Designing a minibinder against a DUF2241 protein

Our starting design was a helical minibinder of 89 residues, set against a DUF2241 domain-containing protein from Planctomycetota. All structures and outcomes were computed rather than measured, with each mutation judged by how the predicted interface responded.

The target sequence, possibly a single domain of that protein, was: MNGETDLQTLLEKMEPELQMGEFVFCTMAPEVASDPEAASKLCFSAIGQFIEPEGLTLILAKSEAETKRLDFAYPCRMITLKVHSSLEAVGFLAAVTDKLARRGISVNAISAYFHDHLFVPSERAEEAMNVLNDIVKGRA

The binder began as: SRERRAIIRLIDEIYNFVRSRGVLSPEELEELLNMLDFFYREMGMTAEKFARMLSKLRAMPDRELAQTLRLMIALYEAYRRRRRRRRRR

The binder's fourth helix supplied much of the interface. Its Glu64, Gln67 and Thr68 met a target helix bearing Pro36, Ser40 and Phe44, while its Leu71, Met72 and Leu75 covered a hydrophobic patch that included target Ala33, Ala39, Cys43 and Leu56. The binder's second and third helices lay against the target stretch from Glu31 to Glu37. Each candidate was made from the best design up to that point, which we will call the working design.

1. F39L, in the binder's second helix, reduced predicted binding. Phe39 had rested against target Ala33 and Ser34, and with leucine there the binder could not be placed reliably. Perhaps the smaller side chain gave too little support in this particular sequence. The starting sequence remained the working design.

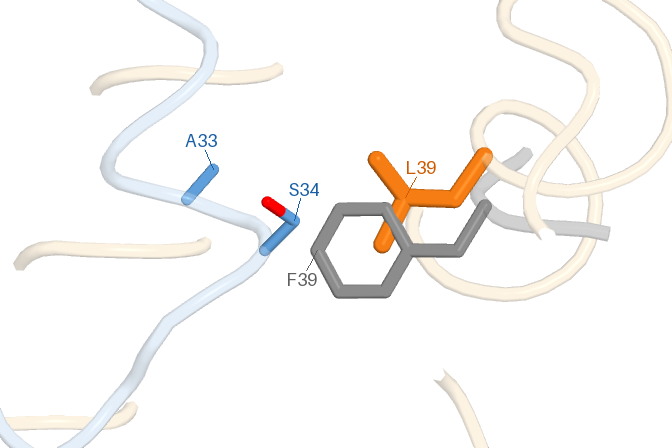
F39L is shown beside target Ala33 and Ser34, with the old side chain in gray, the new one in orange and target residues in blue. Dashes in these pictures mark polar contacts in a single prediction; some don't hold up in repeat predictions, and the text doesn't count them.

2. K56T/L71F improved predicted binding and became the working design. In the third helix, Thr56 gave up the lysine's salt bridges to target Asp35 and Glu37 and lay against Pro36 and Glu37. In the fourth, Phe71 kept the leucine's contacts with target Ala39, Cys43 and Leu56 and added Leu42, while binder Thr68 and Met72 also reached Ala39. Fuller coverage of the hydrophobic patch plausibly outweighed the lost charge pairs, though neither mutation was tested alone.

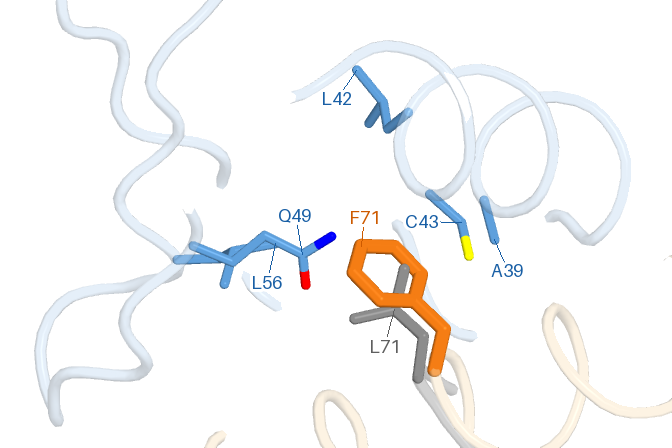
L71F is shown among target Ala39, Leu42, Cys43, Gln49 and Leu56.

3. R85V, near the end of the fourth helix, was predicted to be harmless. Arg85 had touched target Pro53, whereas valine found no lasting partner, which suggested that this peripheral contact mattered little. With nothing gained, the mutation was not kept.

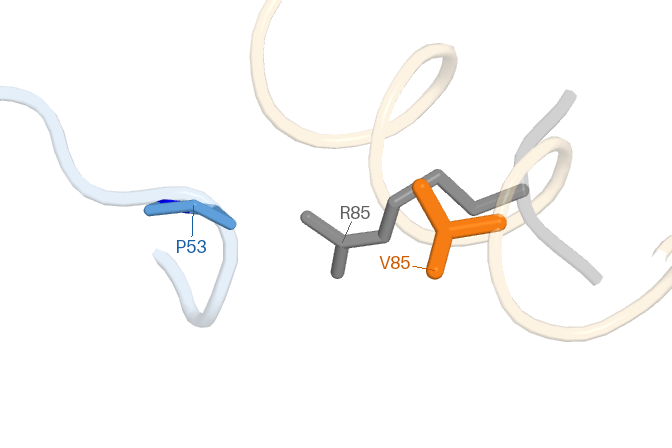
R85V appears next to target Pro53.

4. With Y76H, predicted binding was unchanged. Tyrosine and histidine alike only grazed target Ala33 from the fourth helix, so the choice of ring apparently had little bearing on the interface. The working design kept Tyr76.

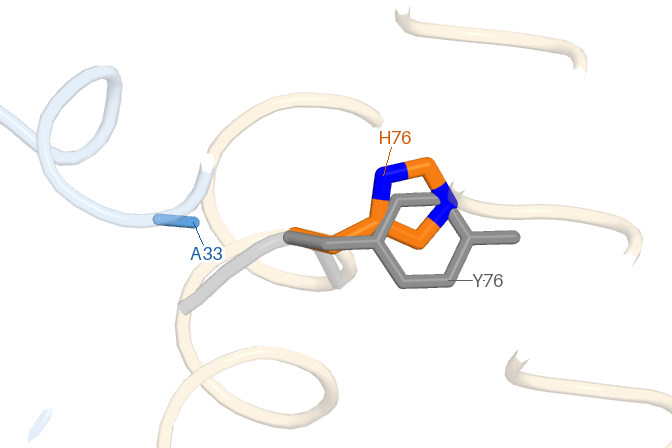
Y76H is drawn with target Ala33.

5. E64T/Y79L/R85V, all in the fourth helix, was predicted to be tolerated and was not carried forward. Thr64 stayed against target Phe44 but lost the glutamate's hydrogen bond to Ser40. Leu79 retained the contact with target Pro30 and added Glu31, and Val85 again let go of Pro53. Binder Thr68 and Met72 also slipped away from target Ala39. Either these losses were cheap, or the changes offset one another.

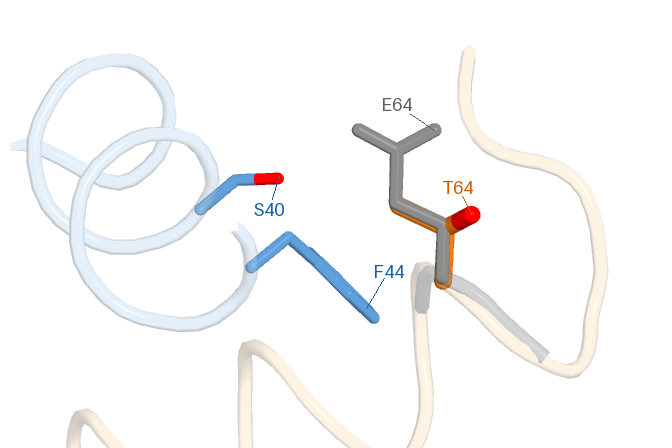
E64T is shown with target Ser40 and Phe44.

6. R63H/Y79F left predicted binding about where it was. Early in the fourth helix, His63 met target Phe44, where arginine had made no consistent contact. Phe79 touched target Glu31 as well as the tyrosine's partner, Pro30. Extra contacts at the margins did not necessarily buy anything, then, and the working design stood.

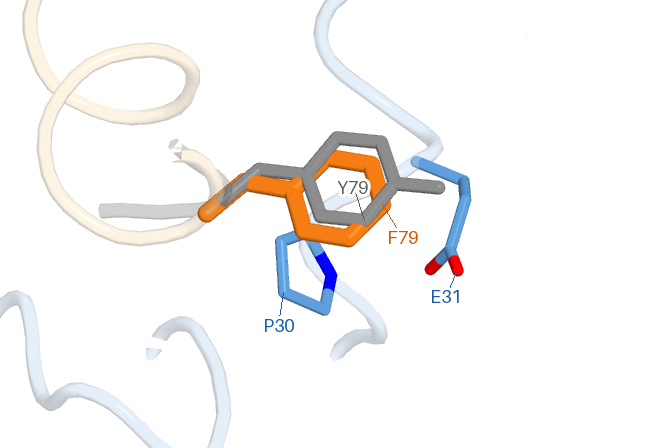
Y79F appears alongside target Pro30 and Glu31.

7. M45N/M53L/E64V was predicted to destabilize the complex and was dropped. Beforehand, the binder's loop residue Met45 had brushed target Ser34, Met53 in the third helix had covered Ser34 and Pro36, and Glu64 had engaged Ser40 and Phe44. The candidate gave no dependable arrangement to inspect. Since candidate 5 had lost the Ser40 hydrogen bond without harm, that loss alone seemed an unlikely cause. Altered packing at position 53 was one possibility, but the mutations could not be separated.

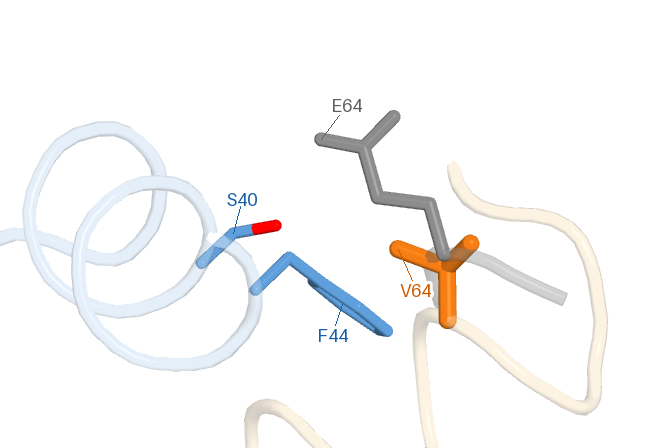
E64V is drawn beside target Ser40 and Phe44.

8. For E64Q/Q67R, predicted binding was essentially unchanged, and neither mutation was retained. Gln64 preserved both the hydrogen bond to target Ser40 and the contact with Phe44, and Arg67 leaned on Phe44 as glutamine had. A neutral amide can hydrogen bond to serine too, so the negative charge at position 64 looked dispensable.

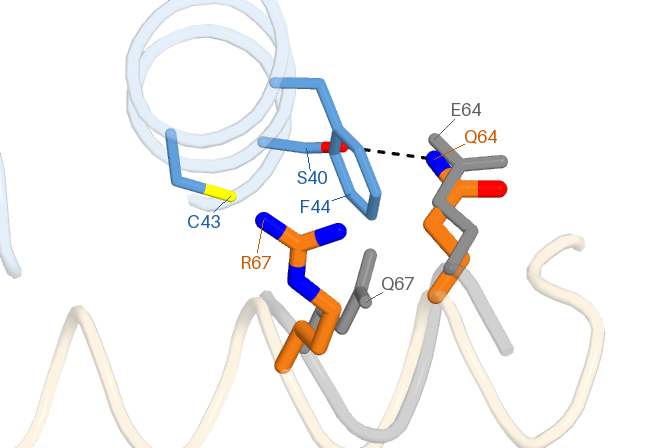
E64Q/Q67R is shown with target Ser40, Cys43 and Phe44.

9. Q67W/M72F was predicted to be severely damaging and was discarded. Gln67 had lain against target Phe44, and Met72 had fitted among Ala33, Pro36 and Ala39. After the change, the binder's position was uncertain. Methionine can bend to suit a close fit against small residues, so a rigid ring may have crowded that spot, although the bulky tryptophan could also have been responsible.

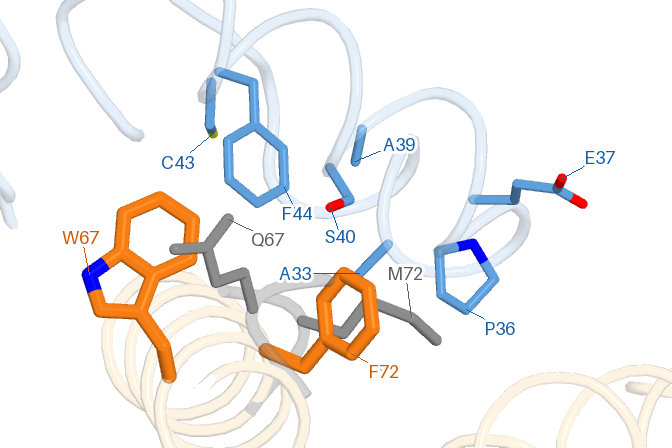
Q67W/M72F appears with target Ala33, Pro36, Glu37, Ala39, Ser40, Cys43 and Phe44.

10. With M60E/E64K, predicted binding was weaker, so the working design stayed as it was. Met60, in the loop before the fourth helix, had contacted target Pro36, and Glu64 had met Ser40 and Phe44. No trustworthy placement emerged for the candidate. A carboxylate would be a poor partner for the nonpolar proline ring, especially near the target's acidic Asp35 and Glu37, but the lysine's share of the effect was unknown.

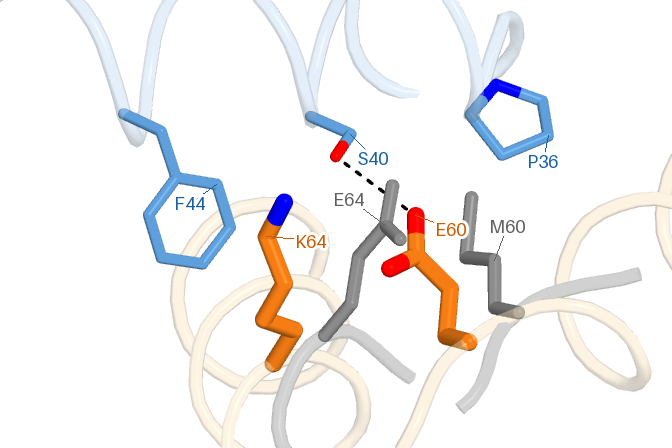
M60E/E64K is drawn with target Pro36, Ser40 and Phe44.

11. L75I made predicted binding much stronger and entered the working design. Ile75 held on to the leucine's partners, target Val32, Ala33 and Leu56, and also reached Met28. Binder Phe71, a helical turn away, gained contact with Met28 too. Here we could credit a single mutation, and one that merely moved a branch closer to the backbone. Size and hydrophobicity hardly changed, so the likely explanation was a closer match in shape.

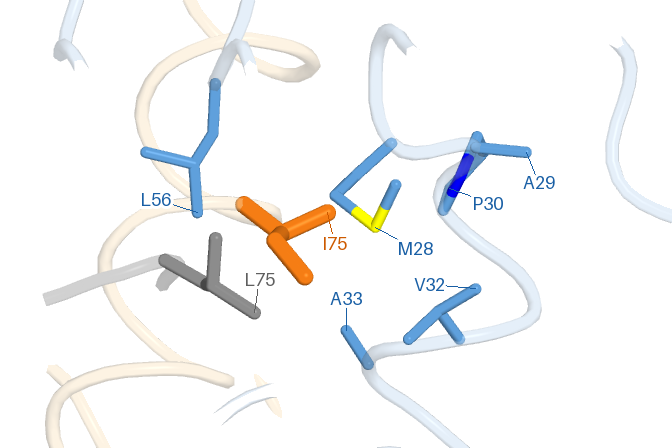
L75I is shown among target Met28, Ala29, Pro30, Val32, Ala33 and Leu56.

12. F71R/Y79F was predicted to destabilize the complex greatly and was set aside. Phe71 had been nestled among target Met28, Ala39, Leu42, Cys43, Leu56 and Leu58, while Tyr79 had touched Pro30. The new contacts could not be established. Because Y79F had been tolerated in candidate 6, suspicion fell on the arginine, whose charge would be costly to bury in such nonpolar surroundings.

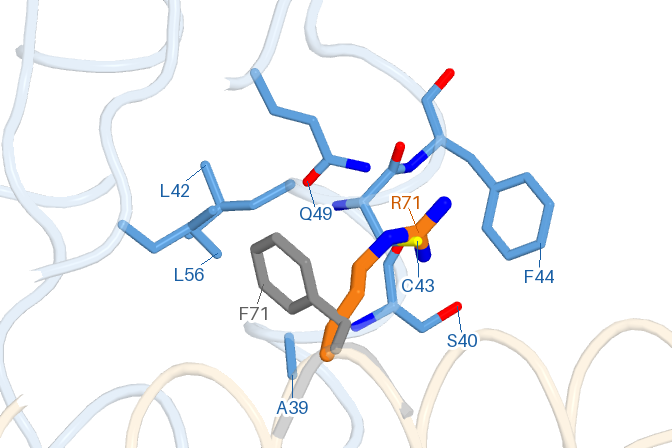
F71R is overlaid on the earlier design's pose, with target Ala39, Ser40, Leu42, Cys43, Phe44, Gln49 and Leu56.

13. F39L/L57F was predicted to be tolerated, but was not adopted. Leu39 kept the contacts with target Ala33 and Ser34, and Phe57, in the third helix, sat on Pro36 as leucine had. Binder Met43 and Ile75 additionally reached target Pro30. Recall that F39L alone had reduced predicted binding in the starting design. The larger residue at 57 may have compensated, or the remodelled fourth helix may have made Phe39 less important.

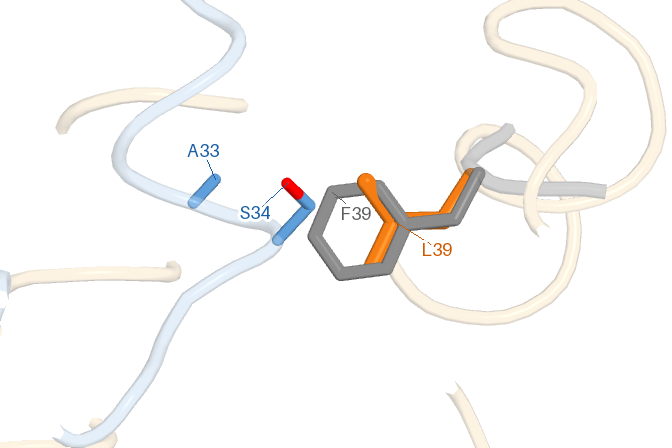
F39L appears beside target Ala33 and Ser34.

14. E13A/M45V had no appreciable effect on predicted binding and was left behind. Position 13, in the first helix, had no regular target partner either way, and Val45 only skimmed target Ser34, like the methionine before it. Binder Lys49 did gain a hydrogen bond and packing with Ser34, to no evident benefit.

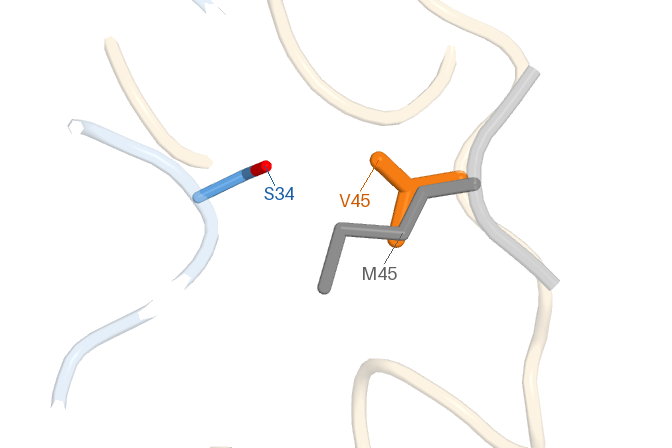
M45V is shown next to target Ser34.

15. R2E/A78I/Y79E was predicted to be advantageous, and all three mutations joined the working design. Position 2, in the first helix, made no sustained target contact before or after, and Glu79 touched target Pro30 as tyrosine had. Ala78 had met only target Gly55, whereas isoleucine extended to Ile51 and Leu56 in the target's strands. Binder Glu64 also settled against target Ser40. The wider hydrophobic coverage by Ile78 was the most natural explanation, although no candidate isolated it.

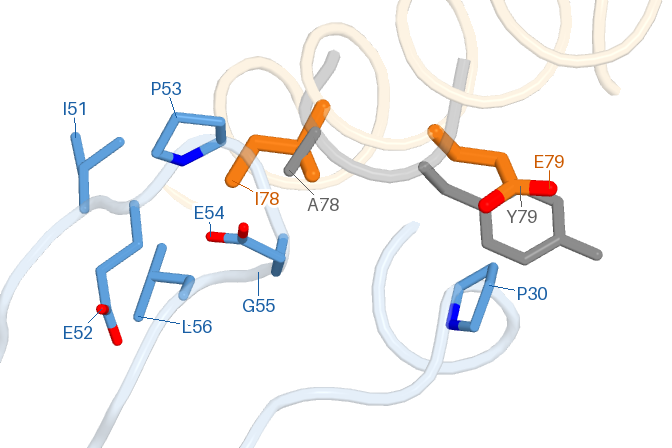
A78I/Y79E is drawn with target Pro30 and the stretch from Ile51 to Leu56.

16. I8A/M45V was predicted to be harmless, and the working design did not change. Neither residue at position 8, in the first helix, consistently met the target, and position 45 remained at the fringe of target Ser34. Binder Lys49 again formed a hydrogen bond to Ser34, and binder Met43 reached Pro30. As in candidate 14, additions along this edge seemed to count for little.

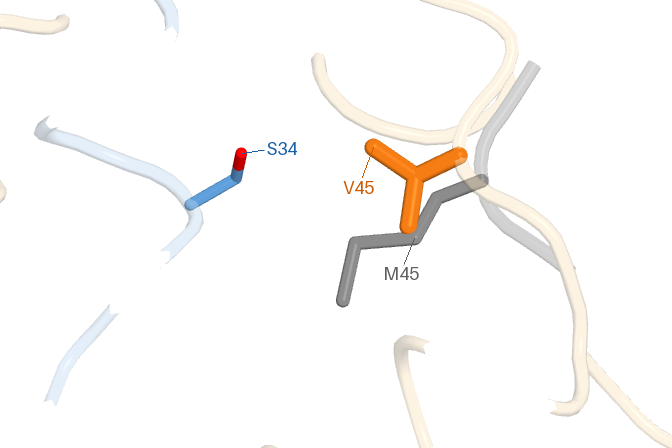
M45V appears with target Ser34.

17. L57I/M72F/I78T sharply reduced predicted binding and was rejected. Leu57 had rested on target Pro36, Met72 on Ala33, Pro36 and Ala39, and Ile78 on Ile51, Gly55 and Leu56. The candidate yielded no convincing complex. M72F had now appeared in two large setbacks, which fitted the idea of crowding without proving it. The smaller, polar Thr78 could also have uncovered the strands, and Ile57 might have disturbed the packing at Pro36.

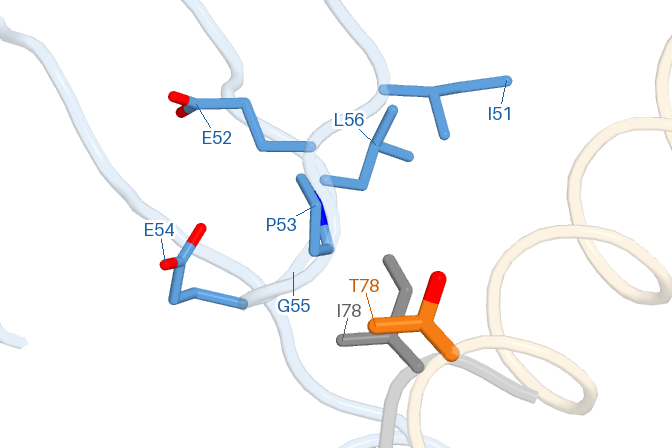
I78T is shown alongside the target stretch from Ile51 to Leu56.

The best design overall was candidate 15, which carried R2E/K56T/L71F/L75I/A78I/Y79E relative to the start. Its predicted binding was far stronger than the starting design's, and its interface was modelled with confidence.

Its sequence was: SEERRAIIRLIDEIYNFVRSRGVLSPEELEELLNMLDFFYREMGMTAEKFARMLSTLRAMPDRELAQTLRFMIAIYEIERRRRRRRRRR

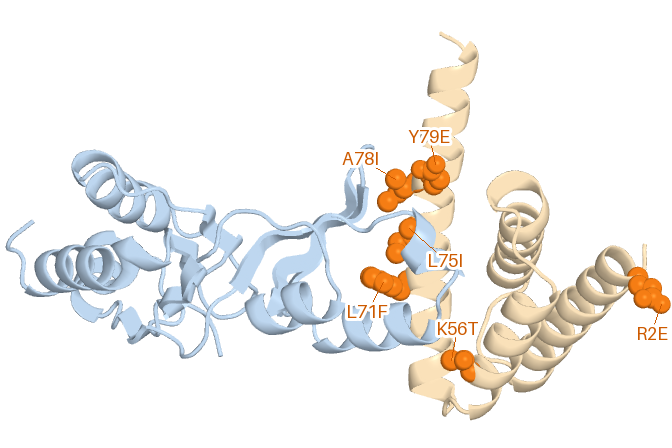
The whole final complex is shown with the target in pale blue, the binder in pale orange and side chains that differ from the start as orange spheres.

So what did this target want from a binder? The predictions favored a well-fitted hydrophobic face on the fourth helix. That meant an aromatic ring at binder position 71 against the patch around target Leu42 and Leu56, isoleucine rather than leucine at 75 near Met28 and Val32, and a substantial nonpolar side chain at 78 over Ile51 and Gly55. Flexible Met72 completed that face, while binder Met53, Leu57 and Met60 gave target Pro36 a nonpolar cover.

The margins were more forgiving. Binder position 64 accepted glutamate, glutamine or threonine, position 79 accepted aromatic, aliphatic or acidic residues, and the salt bridges from position 56 were not required. Although the evidence came from combined mutations, the predictions argued against charge at 71 or 60, against bulky rings at 72 and perhaps 67, and possibly against a small polar residue at 78. Above all, they favored refining the fit of the hydrophobic center over adding contacts around its rim.